Engineer: How does an antibody grip a surface where acidic and basic side chains lie among hydrophobic patches and exposed backbone? The target is a vacuolar protein sorting protein from Entamoeba histolytica.

Target sequence: MNDTPHQFIPIIKIISQSQKYQDDDIVKLCENYGKVGRIKALPQQENHYYISFETVEYAHAAFYGLKENKDLIVCRP

Starting Fv, numbered sequentially along each chain: VH: EVQLVESGGGLVQPGGSLRLSCAASGFTLSKYSMHWVRQAPGKGLEWVAYISTRLGSTSYADSVKGRFTISADTSKNTAYLQMNSLRAEDTAVYYCARDHGWTDYGATDNDDYWGQGTLVTVSS VL: DIQMTQSPSSLSASVGDRVTITCRASQSTIFDLAWYQQKPGKAPKLLIYSDTTLQSGVPSRFSGSRSGTDFTLTISSLQPEDFATYYCQQEFYPGIVTFGQGTKVEIK

Folding the sequences together gives this model.
């Protein structure tokens, strides 16, 4: 574990660059890394999401894991 | 029609206990997050407690931490606020409300709903 | 942790006036700021969520804006039914909620 829990909050930002991903697809990709709690779609920015996880450790895993997906931009909030 | 109905308010002495109920109808409580919010007579709104029924996680305002417990019984579609060690400053109308700012995964909508409130009076 | 400082605490206005209410957050990382209207003896009613998004069924004379940690509710032309108390509310993480202290809008 490169980062301690206090360096991340349990939330990541995702920008989908692929037309094949619907909102539910984004959440399912996140669920591969841990239990997703809540989502917030940014109403002024289509395909932009905040995803909350049950734990900081899950968010950390999703942040680094999903960065490998070329169709996604994954950021800290 | 979605409704939230609070009950369990009343007069109680300092140091006493009450349990408030928030009965939900028109939606499945297990798919949504819930809050308790209170308002002292003539005062503003104060957030009290939160529960995610999906995650089972809870959070509390500092003013009630250690004294109040939020819970949910999904089989009865009802949320609860157990209030212990009550103080005069806990006197308020207590509202339950469905969370709106974030969408719970699996929920069908994110609309705002509040109950009518139940009055708790803590007095000698 | 996050404090919401709402101003003014009260104001007097006439029908047709432009009314502006502000909230200032103590931190810059708020993800969701909402505005509520409350009339005496009633539960609060959501007007604006996610800083600027108008809730369904809310008249277009209501609008929200954000500049950094400063958030504004504007009523472009005050109507008789708009005399009420207004609250801002933030939710930083799911389940961490703070209200502003409220602004009472009274008839002049």
């Amino acid at each position: 574990m490169n980062d301690t829990p206090h360096q991340f909050i349990p939330i990541i930002k995702i920008i989908s660059q692929s037309q094949k991903y619907q909102d539910d697809d984004i959440v399912k990709l996140c669920e591969n890394y841990g239990k997703v709690g809540r989502i917030k779609a940014l109403p002024q920015q289509e395909n932009h999401y905040y995803i909350s996880f049950e734990t900081v450790e899950y968010a950390h895993a999703a942040f680094y894991g999903l960065k490998e997906n070329k169709d996604l931009i994954v950021c800290r909030p | 029609e979605v409704q939230l109905v609070e009950s369990g308010g009343g007069l109680v002495q300092p140091g006493g206990s009450l349990r408030l109920s928030c009965a939900a109808s028109g939606f499945t409580l297990s798919k949504y997050s819930m809050h308790w919010v209170r308002q002292a007579p003539g005062k503003g709104l104060e957030w009290v407690a939160y529960i995610s029924t999906r995650l089972g996680s809870t959070s509390y305002a500092d003013s009630v931490k250690g004294r109040f417990t939020i819970s949910a019984d999904t089989s009865k579609n009802t949320a609860y606020l157990q209030m212990n060690s009550l103080r005069a400053e806990d006197t308020a109308v207590y509202y339950c409300a469905r969370d709106h700012g974030w969408t719970d995964y699996g929920a069908t909508d994110n609309d705002d709903y509040w109950g009518q409130g139940t009055l708790v009076t803590v007095s000698s | 942790d996050i404090q919401m400082t709402q101003s003014p605490s009260s104001l007097s206005a006439s029908v047709g006036d432009r009314v502006t209410i502000t909230c200032r957050a103590s931190q810059s990382t708020i993800f969701d700021l909402a505005w509520y209207q409350q009339k005496p003896g009633k539960a609060p009613k959501l007007l604006i969520y996610s800083d600027t998004t108008l809730q369904s069924g809310v008249p277009s004379r209501f609008s929200g804006s954000r500049s950094g940690t400063d958030f504004t509710l504007t009523i472009s032309s005050l109507q008789p039914e708009d005399f009420a108390t207004y609250y801002c509310q933030q939710e930083f993480y799911p389940g961490i909620v703070t209200f502003g202290q409220g602004t009472k809008v009274e008839i002049k």

Analyst: It has to match those charges and replace the hydrogen bonds lost as water leaves. Every structure and outcome we discuss is a computed prediction, not a measurement.

Engineer: The first step is heavy-chain L55W+Y105W. Leu55 rests on target Lys35, Gly37 and Glu54, while Tyr105 meets target Val27 and shares a backbone hydrogen bond with Gly37. What happens?

Analyst: The pair is expected to hurt, so the starting design remains the incumbent, our best so far. No reliable pose emerges; two tryptophans may be too bulky.

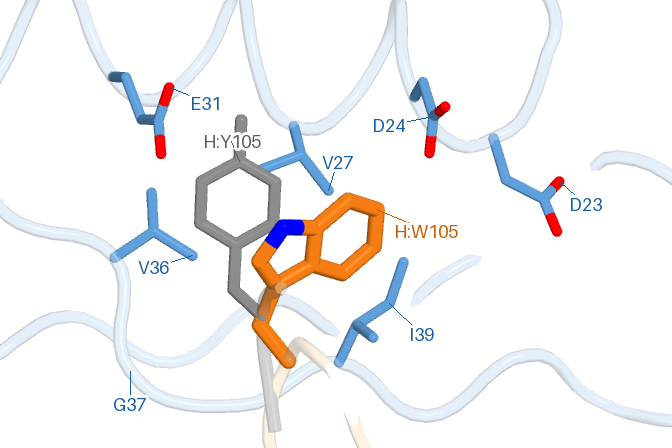
Heavy-chain Y105W near target Val27 and Gly37, with the old side chain gray, the new one orange and target residues blue. Throughout, dashed lines are the polar contacts of just the one model drawn; only those that persist from model to model count as bonds in the text.

Engineer: What about heavy-chain Y50F+S52N+T103R+Y105I? Tyr50 grazes target Arg38, Ser52 has no steady partner, and Thr103 and Tyr105 bond to the target backbone at Ile39 and Gly37.

Analyst: This is predicted to be beneficial and becomes the incumbent. In CDR-H3, both backbone bonds survive, Arg103 adds a salt bridge to target Asp24, and Ile105 covers target Val27, Val36 and Ile39. In CDR-H2, Phe50 leans on target Arg38, which Asn52 brushes. Charge pairing and hydrophobic fit probably both contribute.

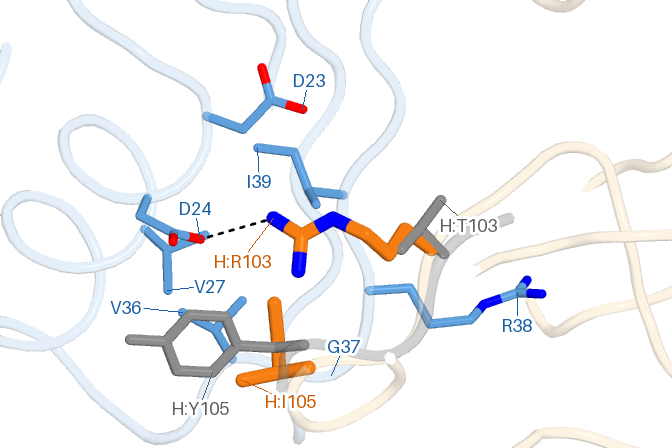
Heavy-chain T103R+Y105I with target Asp24, Val27, Val36 and Ile39.

Engineer: Next is heavy-chain R54H+L55R+I105L with light-chain Y93W. Arg54 pairs with target Glu31, Leu55 touches target Lys35, Ile105 covers the valine patch, and Tyr93 lies along target Ile9 to Ile11.

Analyst: These are predicted to destabilize the complex greatly, leaving no dependable pose. Losing a salt bridge and placing arginine near target Lys35 could both be costly.

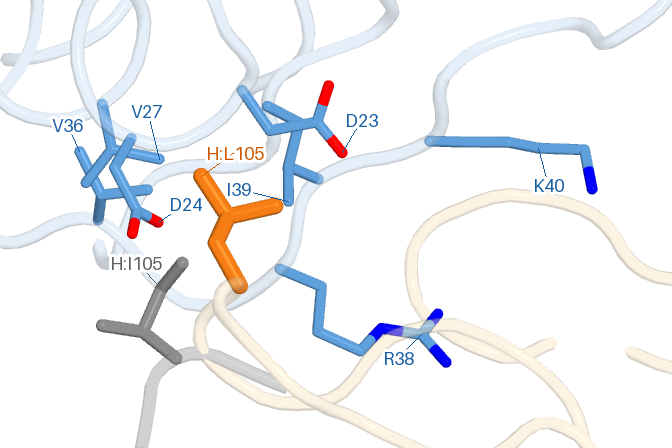
Heavy-chain I105L overlaid on the earlier pose, near target Val27, Val36 and Ile39.

Engineer: And heavy-chain L55H+D104P with light-chain I30L+Y93S? Leu55 and Tyr93 sit as before, Asp104 lies against target Arg38, and Ile30 against target Tyr50 and Pro77.

Analyst: That is expected to hurt badly. The binder cannot be placed with confidence, perhaps because proline distorts CDR-H3 or serine gives up too much surface.

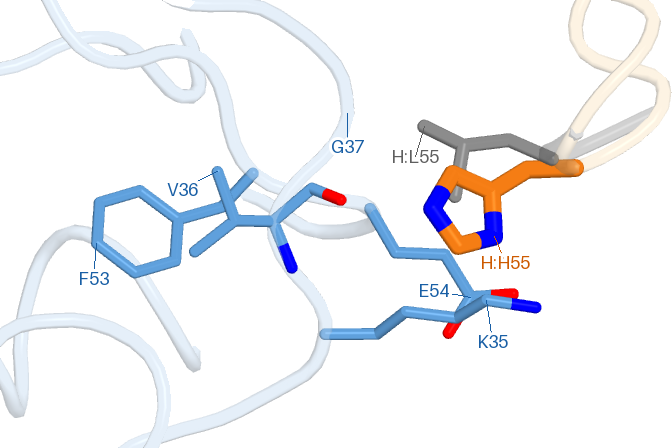
Heavy-chain L55H overlaid on the earlier pose, near target Lys35 and Glu54.

Engineer: Consider heavy-chain R103T+D111N with light-chain I30F. Arg103 pairs with target Asp24, Asp111 has no steady contact, and Ile30 meets target Tyr50 and Pro77.

Analyst: The set is predicted to be strongly deleterious, with no trustworthy pose. The missing arginine charge is one suspect, the larger light-chain residue another.

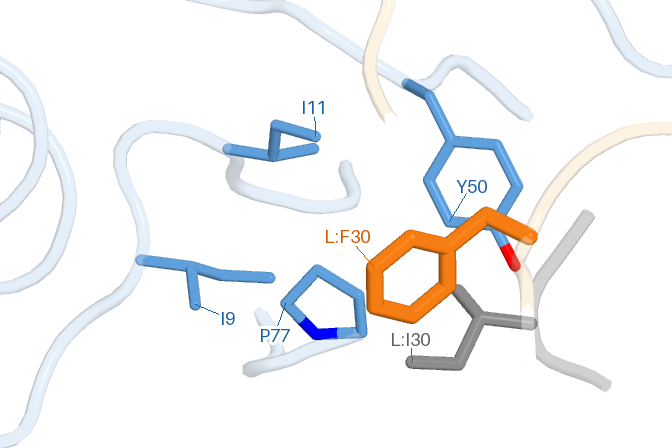
Light-chain I30F beside target Tyr50 and Pro77.

Engineer: How does heavy-chain D99Y with light-chain F31I+Y49F fare? Asp99 forms a salt bridge with target Arg38, Phe31 touches target Ile11 and Tyr50, and framework Tyr49 has no stable partner.

Analyst: It is predicted to stabilize the complex and is carried forward. Ile31 settles against target Lys40 and Tyr50, Phe49 skims target Pro43, and Tyr99 makes no lasting contact. Heavy-chain Trp102 also gains target Ser52. Better packing may outweigh the lost salt bridge, though no single mutation can claim the credit.

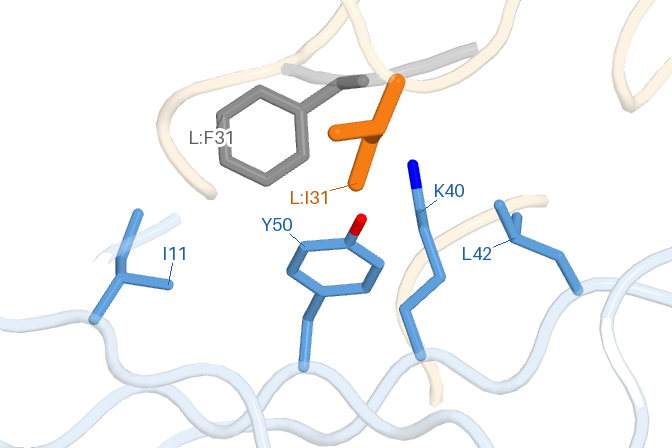
Light-chain F31I among target Ile11, Lys40 and Tyr50.

Engineer: Take heavy-chain R54H+G101W+D104Q with light-chain P94W. Arg54 bonds to the target backbone at Val36 and Gly37, Gly101 grazes target Lys40, Asp104 pairs with target Arg38, and Pro94 touches target Ile11 and Ser52.

Analyst: Together they are expected to hurt considerably. Trp101 reaches target Lys40 and Trp94 reaches target Gly37, Phe53 and Glu54, but His54 and Gln104 hardly engage, and heavy-chain Trp102 loses contacts. The added bulk apparently cannot repay the lost polar bonds.

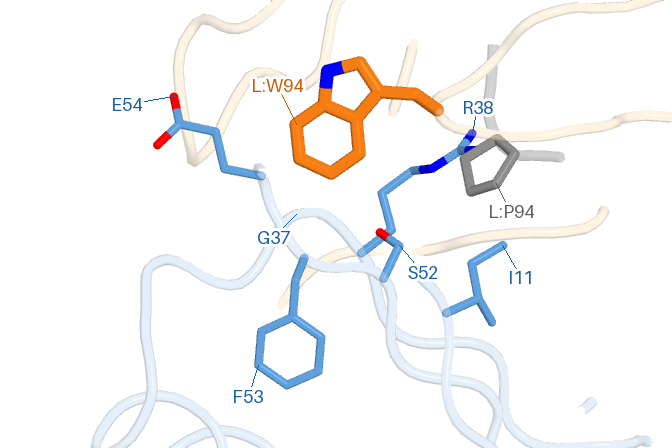
Light-chain P94W with target Gly37, Phe53 and Glu54.

Engineer: What of the reversions, heavy-chain R103T+I105Y with light-chain I31F? Arg103 now pairs with target Asp23 and Asp24, Ile105 covers the valine patch, and Ile31 meets target Lys40 and Tyr50.

Analyst: Going back is predicted to be highly deleterious. Thr103 keeps its backbone bond without the salt bridges, Tyr105 bonds to target Gly37 but covers only Val27, and Phe31 returns to target Ile11. This suggests the three replaced side chains matter as a group.

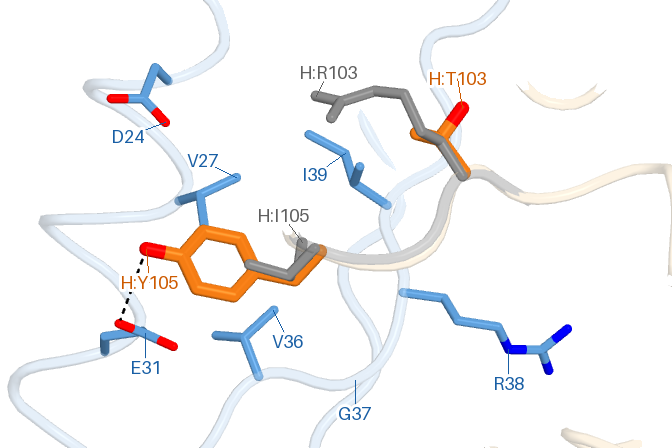
Heavy-chain R103T+I105Y near target Asp24, Val27 and Ile39.

Engineer: Then comes heavy-chain R54N+L55G+W102E. Arg54 holds the target backbone, Leu55 now only skims the surface, and Trp102 spans target Ile11, Arg38 to Lys40, and Tyr50 to Ser52.

Analyst: The model predicts severe destabilization and offers no reliable pose. Glutamate might seem suited to the basic neighbors, but it probably cannot replace the broad indole ring.

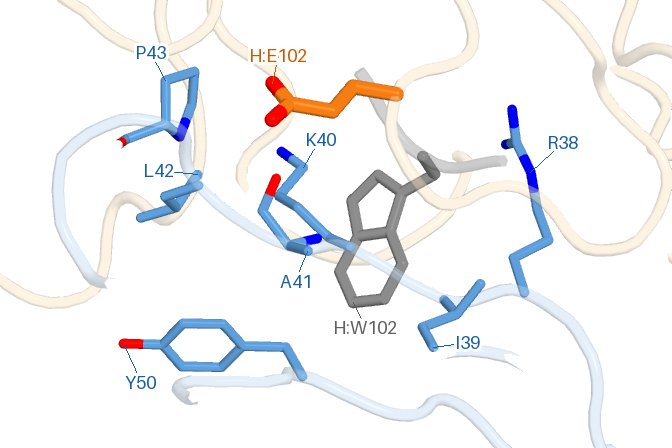
Heavy-chain W102E overlaid on the earlier pose, near target Arg38, Lys40 and Tyr50.

Engineer: And heavy-chain N52D+L55R with light-chain Y93F+G95R? Asn52 and Gly95 brush target Arg38, Leu55 brushes target Lys35, and Tyr93 rests on target Ile9.

Analyst: They are expected to hurt a great deal. The placement is uncertain, so repulsion between the new arginines and the target's basic residues is only a guess.

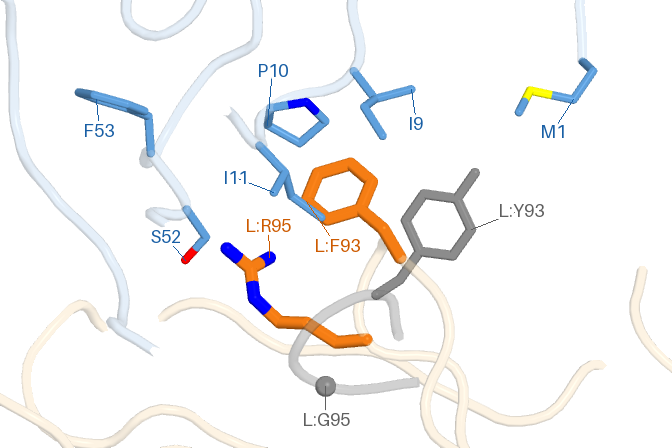
Light-chain Y93F+G95R overlaid on the earlier pose, near target Ile9, Ile11 and Ser52.

Engineer: How about heavy-chain L55Y+W102Y with light-chain S50V? Leu55 is peripheral, Trp102 spreads over the target's strands, and Ser50 touches target Pro43 and bonds to Gln44.

Analyst: This is predicted to be very deleterious, and no convincing pose appears. Tyrosine may underfill the tryptophan's site, although either accompanying mutation could be responsible.

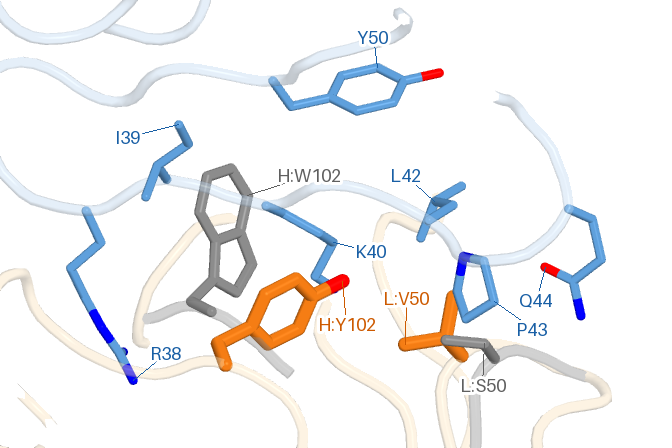
Heavy-chain W102Y and light-chain S50V overlaid on the earlier pose, near target Lys40, Gln44 and Tyr50.

Engineer: Now heavy-chain L55W+R103S with light-chain T52P+G95L. Arg103 holds the target's aspartates, while Leu55, Thr52 and Gly95 lightly touch target Lys35, Gln44 and Arg38, respectively.

Analyst: The step is predicted to destabilize the complex sharply. New contacts cannot be assigned, but removing the arginine's salt bridges plausibly contributes.

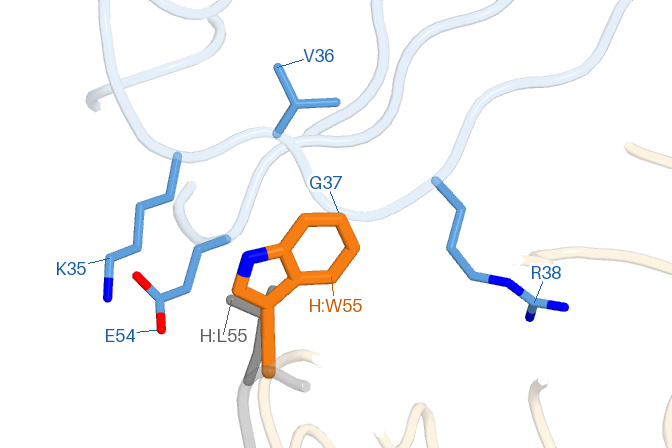
Heavy-chain L55W overlaid on the earlier pose, near target Lys35, Gly37 and Glu54.

Engineer: What follows from heavy-chain F50K with light-chain F92M? Phe50 grazes target Arg38, and Phe92 lies against target Ile9 and Pro77.

Analyst: The two are expected to hurt substantially, with no settled pose. Lysine would bring positive charge close to target Arg38, which may be unfavorable.

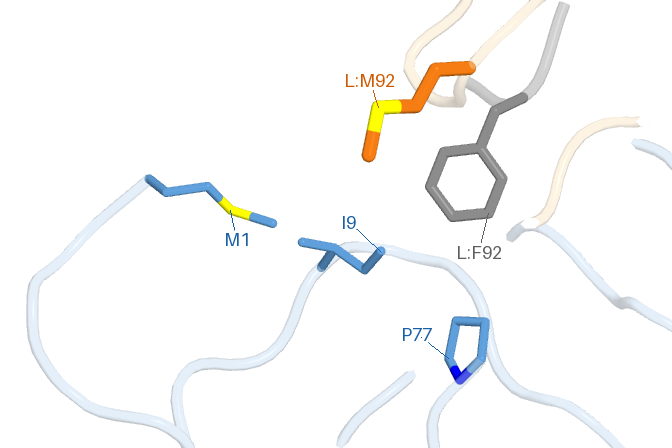
Light-chain F92M overlaid on the earlier pose, near target Ile9 and Pro77.

Engineer: Those phenylalanines also change in heavy-chain F50V+N52F with light-chain F92L+G95P. Asn52 and Gly95 both skim target Arg38 beforehand.

Analyst: The prediction is strongly deleterious. The binder shifts, with Phe52 on target Arg38, Leu92 on target Ile11 and Ser52, and Val50 and Pro95 disengaged. Heavy-chain Arg54 trades its backbone bonds for target Asp24, and heavy-chain Trp102 loses target Ile11. The new contacts seem poor substitutes.

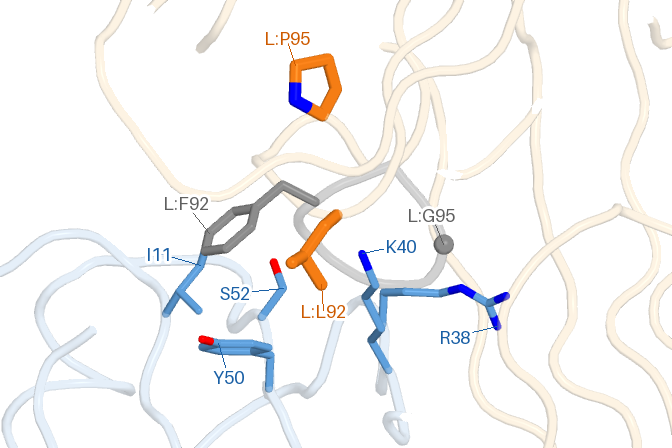
Light-chain F92L+G95P near target Ile11, Arg38 and Ser52, with the old binder overlaid on the new pose.

Engineer: And heavy-chain L55V with light-chain F92T? Leu55 brushes target Lys35 to Gly37 and Glu54, and Phe92 covers target Ile9 and Pro77.

Analyst: This is expected to hurt. Val55 fits against target Lys35 and Glu54, but Thr92 finds no steady partner, and heavy-chain Arg54 sits near the like-charged target Lys35. Lost packing and repulsion are plausible causes.

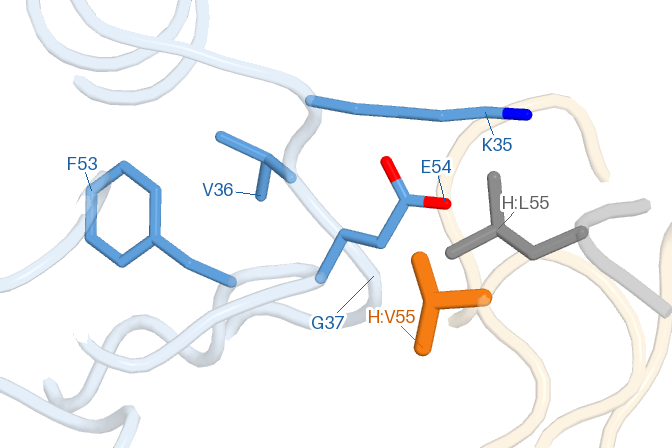
Heavy-chain L55V beside target Lys35 and Glu54.

Engineer: Consider heavy-chain D104L with light-chain I31L+F49K. Asp104 pairs with target Arg38, Ile31 contacts target Lys40 and Tyr50, and Phe49 grazes target Pro43.

Analyst: These are predicted to destabilize the complex markedly. Leu104 still touches target Arg38 but cannot pair with its charge, while Leu31 and Lys49 lose contact. Isoleucine's branching may matter alongside the salt bridge.

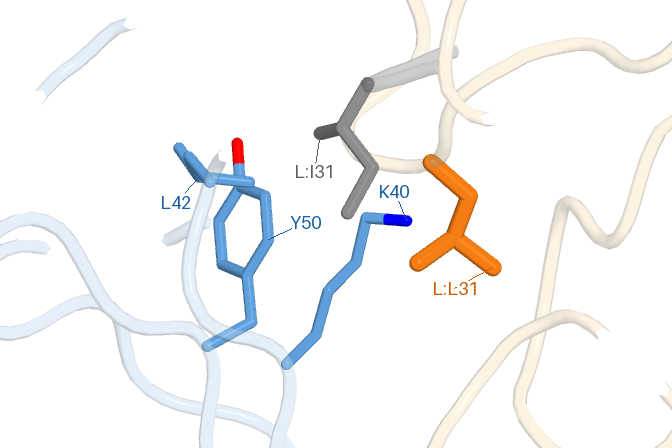
Light-chain I31L with target Lys40, Leu42 and Tyr50.

Engineer: What about light-chain Y93G+P94R, in CDR-L3? Tyr93 rests on target Ile9, and Pro94 on target Ile11 and Ser52.

Analyst: The pair is expected to help and gives a new incumbent. Gly93 makes backbone hydrogen bonds to target Arg38 and Ser52. Arg94 lies against target Pro10 and Glu54, bonding to Ser52 and the Glu54 backbone. A more flexible loop probably fits closer, offsetting losses that include the salt bridge from heavy-chain Asp104 to target Arg38.

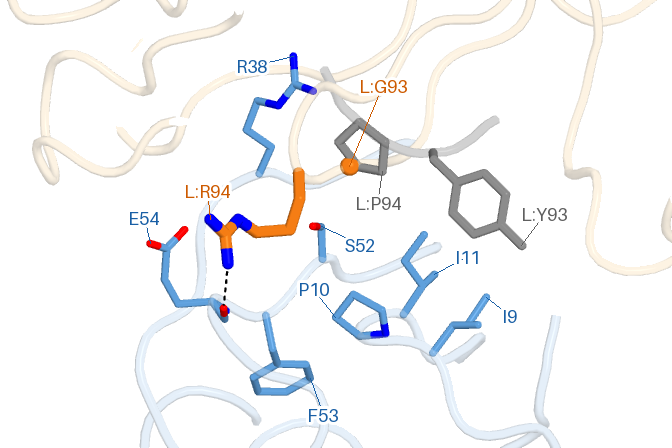
Light-chain Y93G+P94R among target Pro10, Arg38, Ser52 and Glu54.

Engineer: And heavy-chain S33R with light-chain R94N+G95F? Ser33 and Gly95 skim target Arg38, and Arg94 has the contacts you just described.

Analyst: That is predicted to be severely deleterious, without a credible pose. Crowding around target Arg38 or losing the long light-chain arginine could explain it.

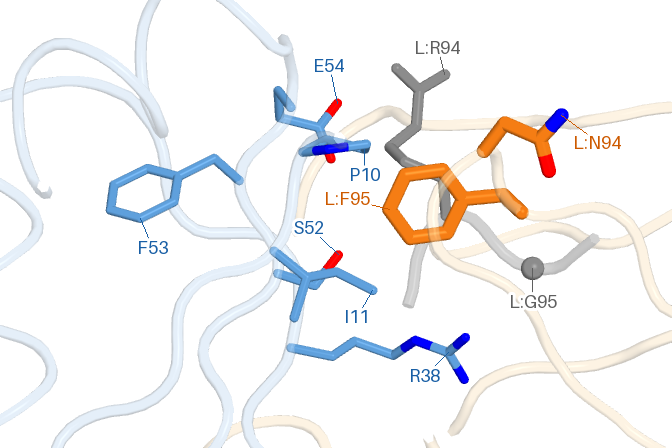
Light-chain R94N+G95F overlaid on the earlier pose, near target Pro10, Arg38 and Glu54.

Engineer: Which design comes out best?

Analyst: The incumbent, with heavy-chain Y50F+S52N+D99Y+T103R+Y105I and light-chain F31I+Y49F+Y93G+P94R. It is predicted to be far better than the start, with a confidently modelled interface.

Its sequence: VH: EVQLVESGGGLVQPGGSLRLSCAASGFTLSKYSMHWVRQAPGKGLEWVAFINTRLGSTSYADSVKGRFTISADTSKNTAYLQMNSLRAEDTAVYYCARYHGWRDIGATDNDDYWGQGTLVTVSS VL: DIQMTQSPSSLSASVGDRVTITCRASQSTIIDLAWYQQKPGKAPKLLIFSDTTLQSGVPSRFSGSRSGTDFTLTISSLQPEDFATYYCQQEFGRGIVTFGQGTKVEIK

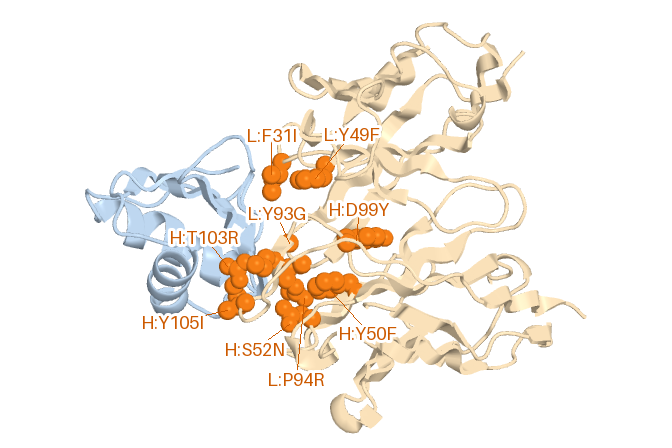
The final complex, with the target pale blue, the binder pale orange and side chains that differ from the start as orange spheres.

Engineer: So what does this target want from a binder?

Analyst: In the heavy chain, the predictions favor a broad aromatic, Trp102, across the target's strands, a positive Arg103 toward target Asp23 and Asp24, and a branched Ile105 on target Val27, Val36 and Ile39. Heavy-chain Asn52 and Arg54 supply hydrogen bonds to exposed target backbone.

In the light chain, they favor compact Ile31 against target Ile11 and Tyr50, acidic Asp32 and Glu91 opposite target Lys40 and Arg38, and Gly93 with Arg94 to bring the loop's backbone against target Ser52. Not every salt bridge appears essential, since heavy-chain positions 99 and 104 give theirs up in favorable steps.

They disfavor replacing heavy-chain Trp102 or Arg103, adding positive charge near target Lys35 or Arg38, and removing the ring of light-chain Phe92. No step that changes heavy-chain Leu55 is expected to help either. Because the mutations always come in groups, each single-position preference remains an inference.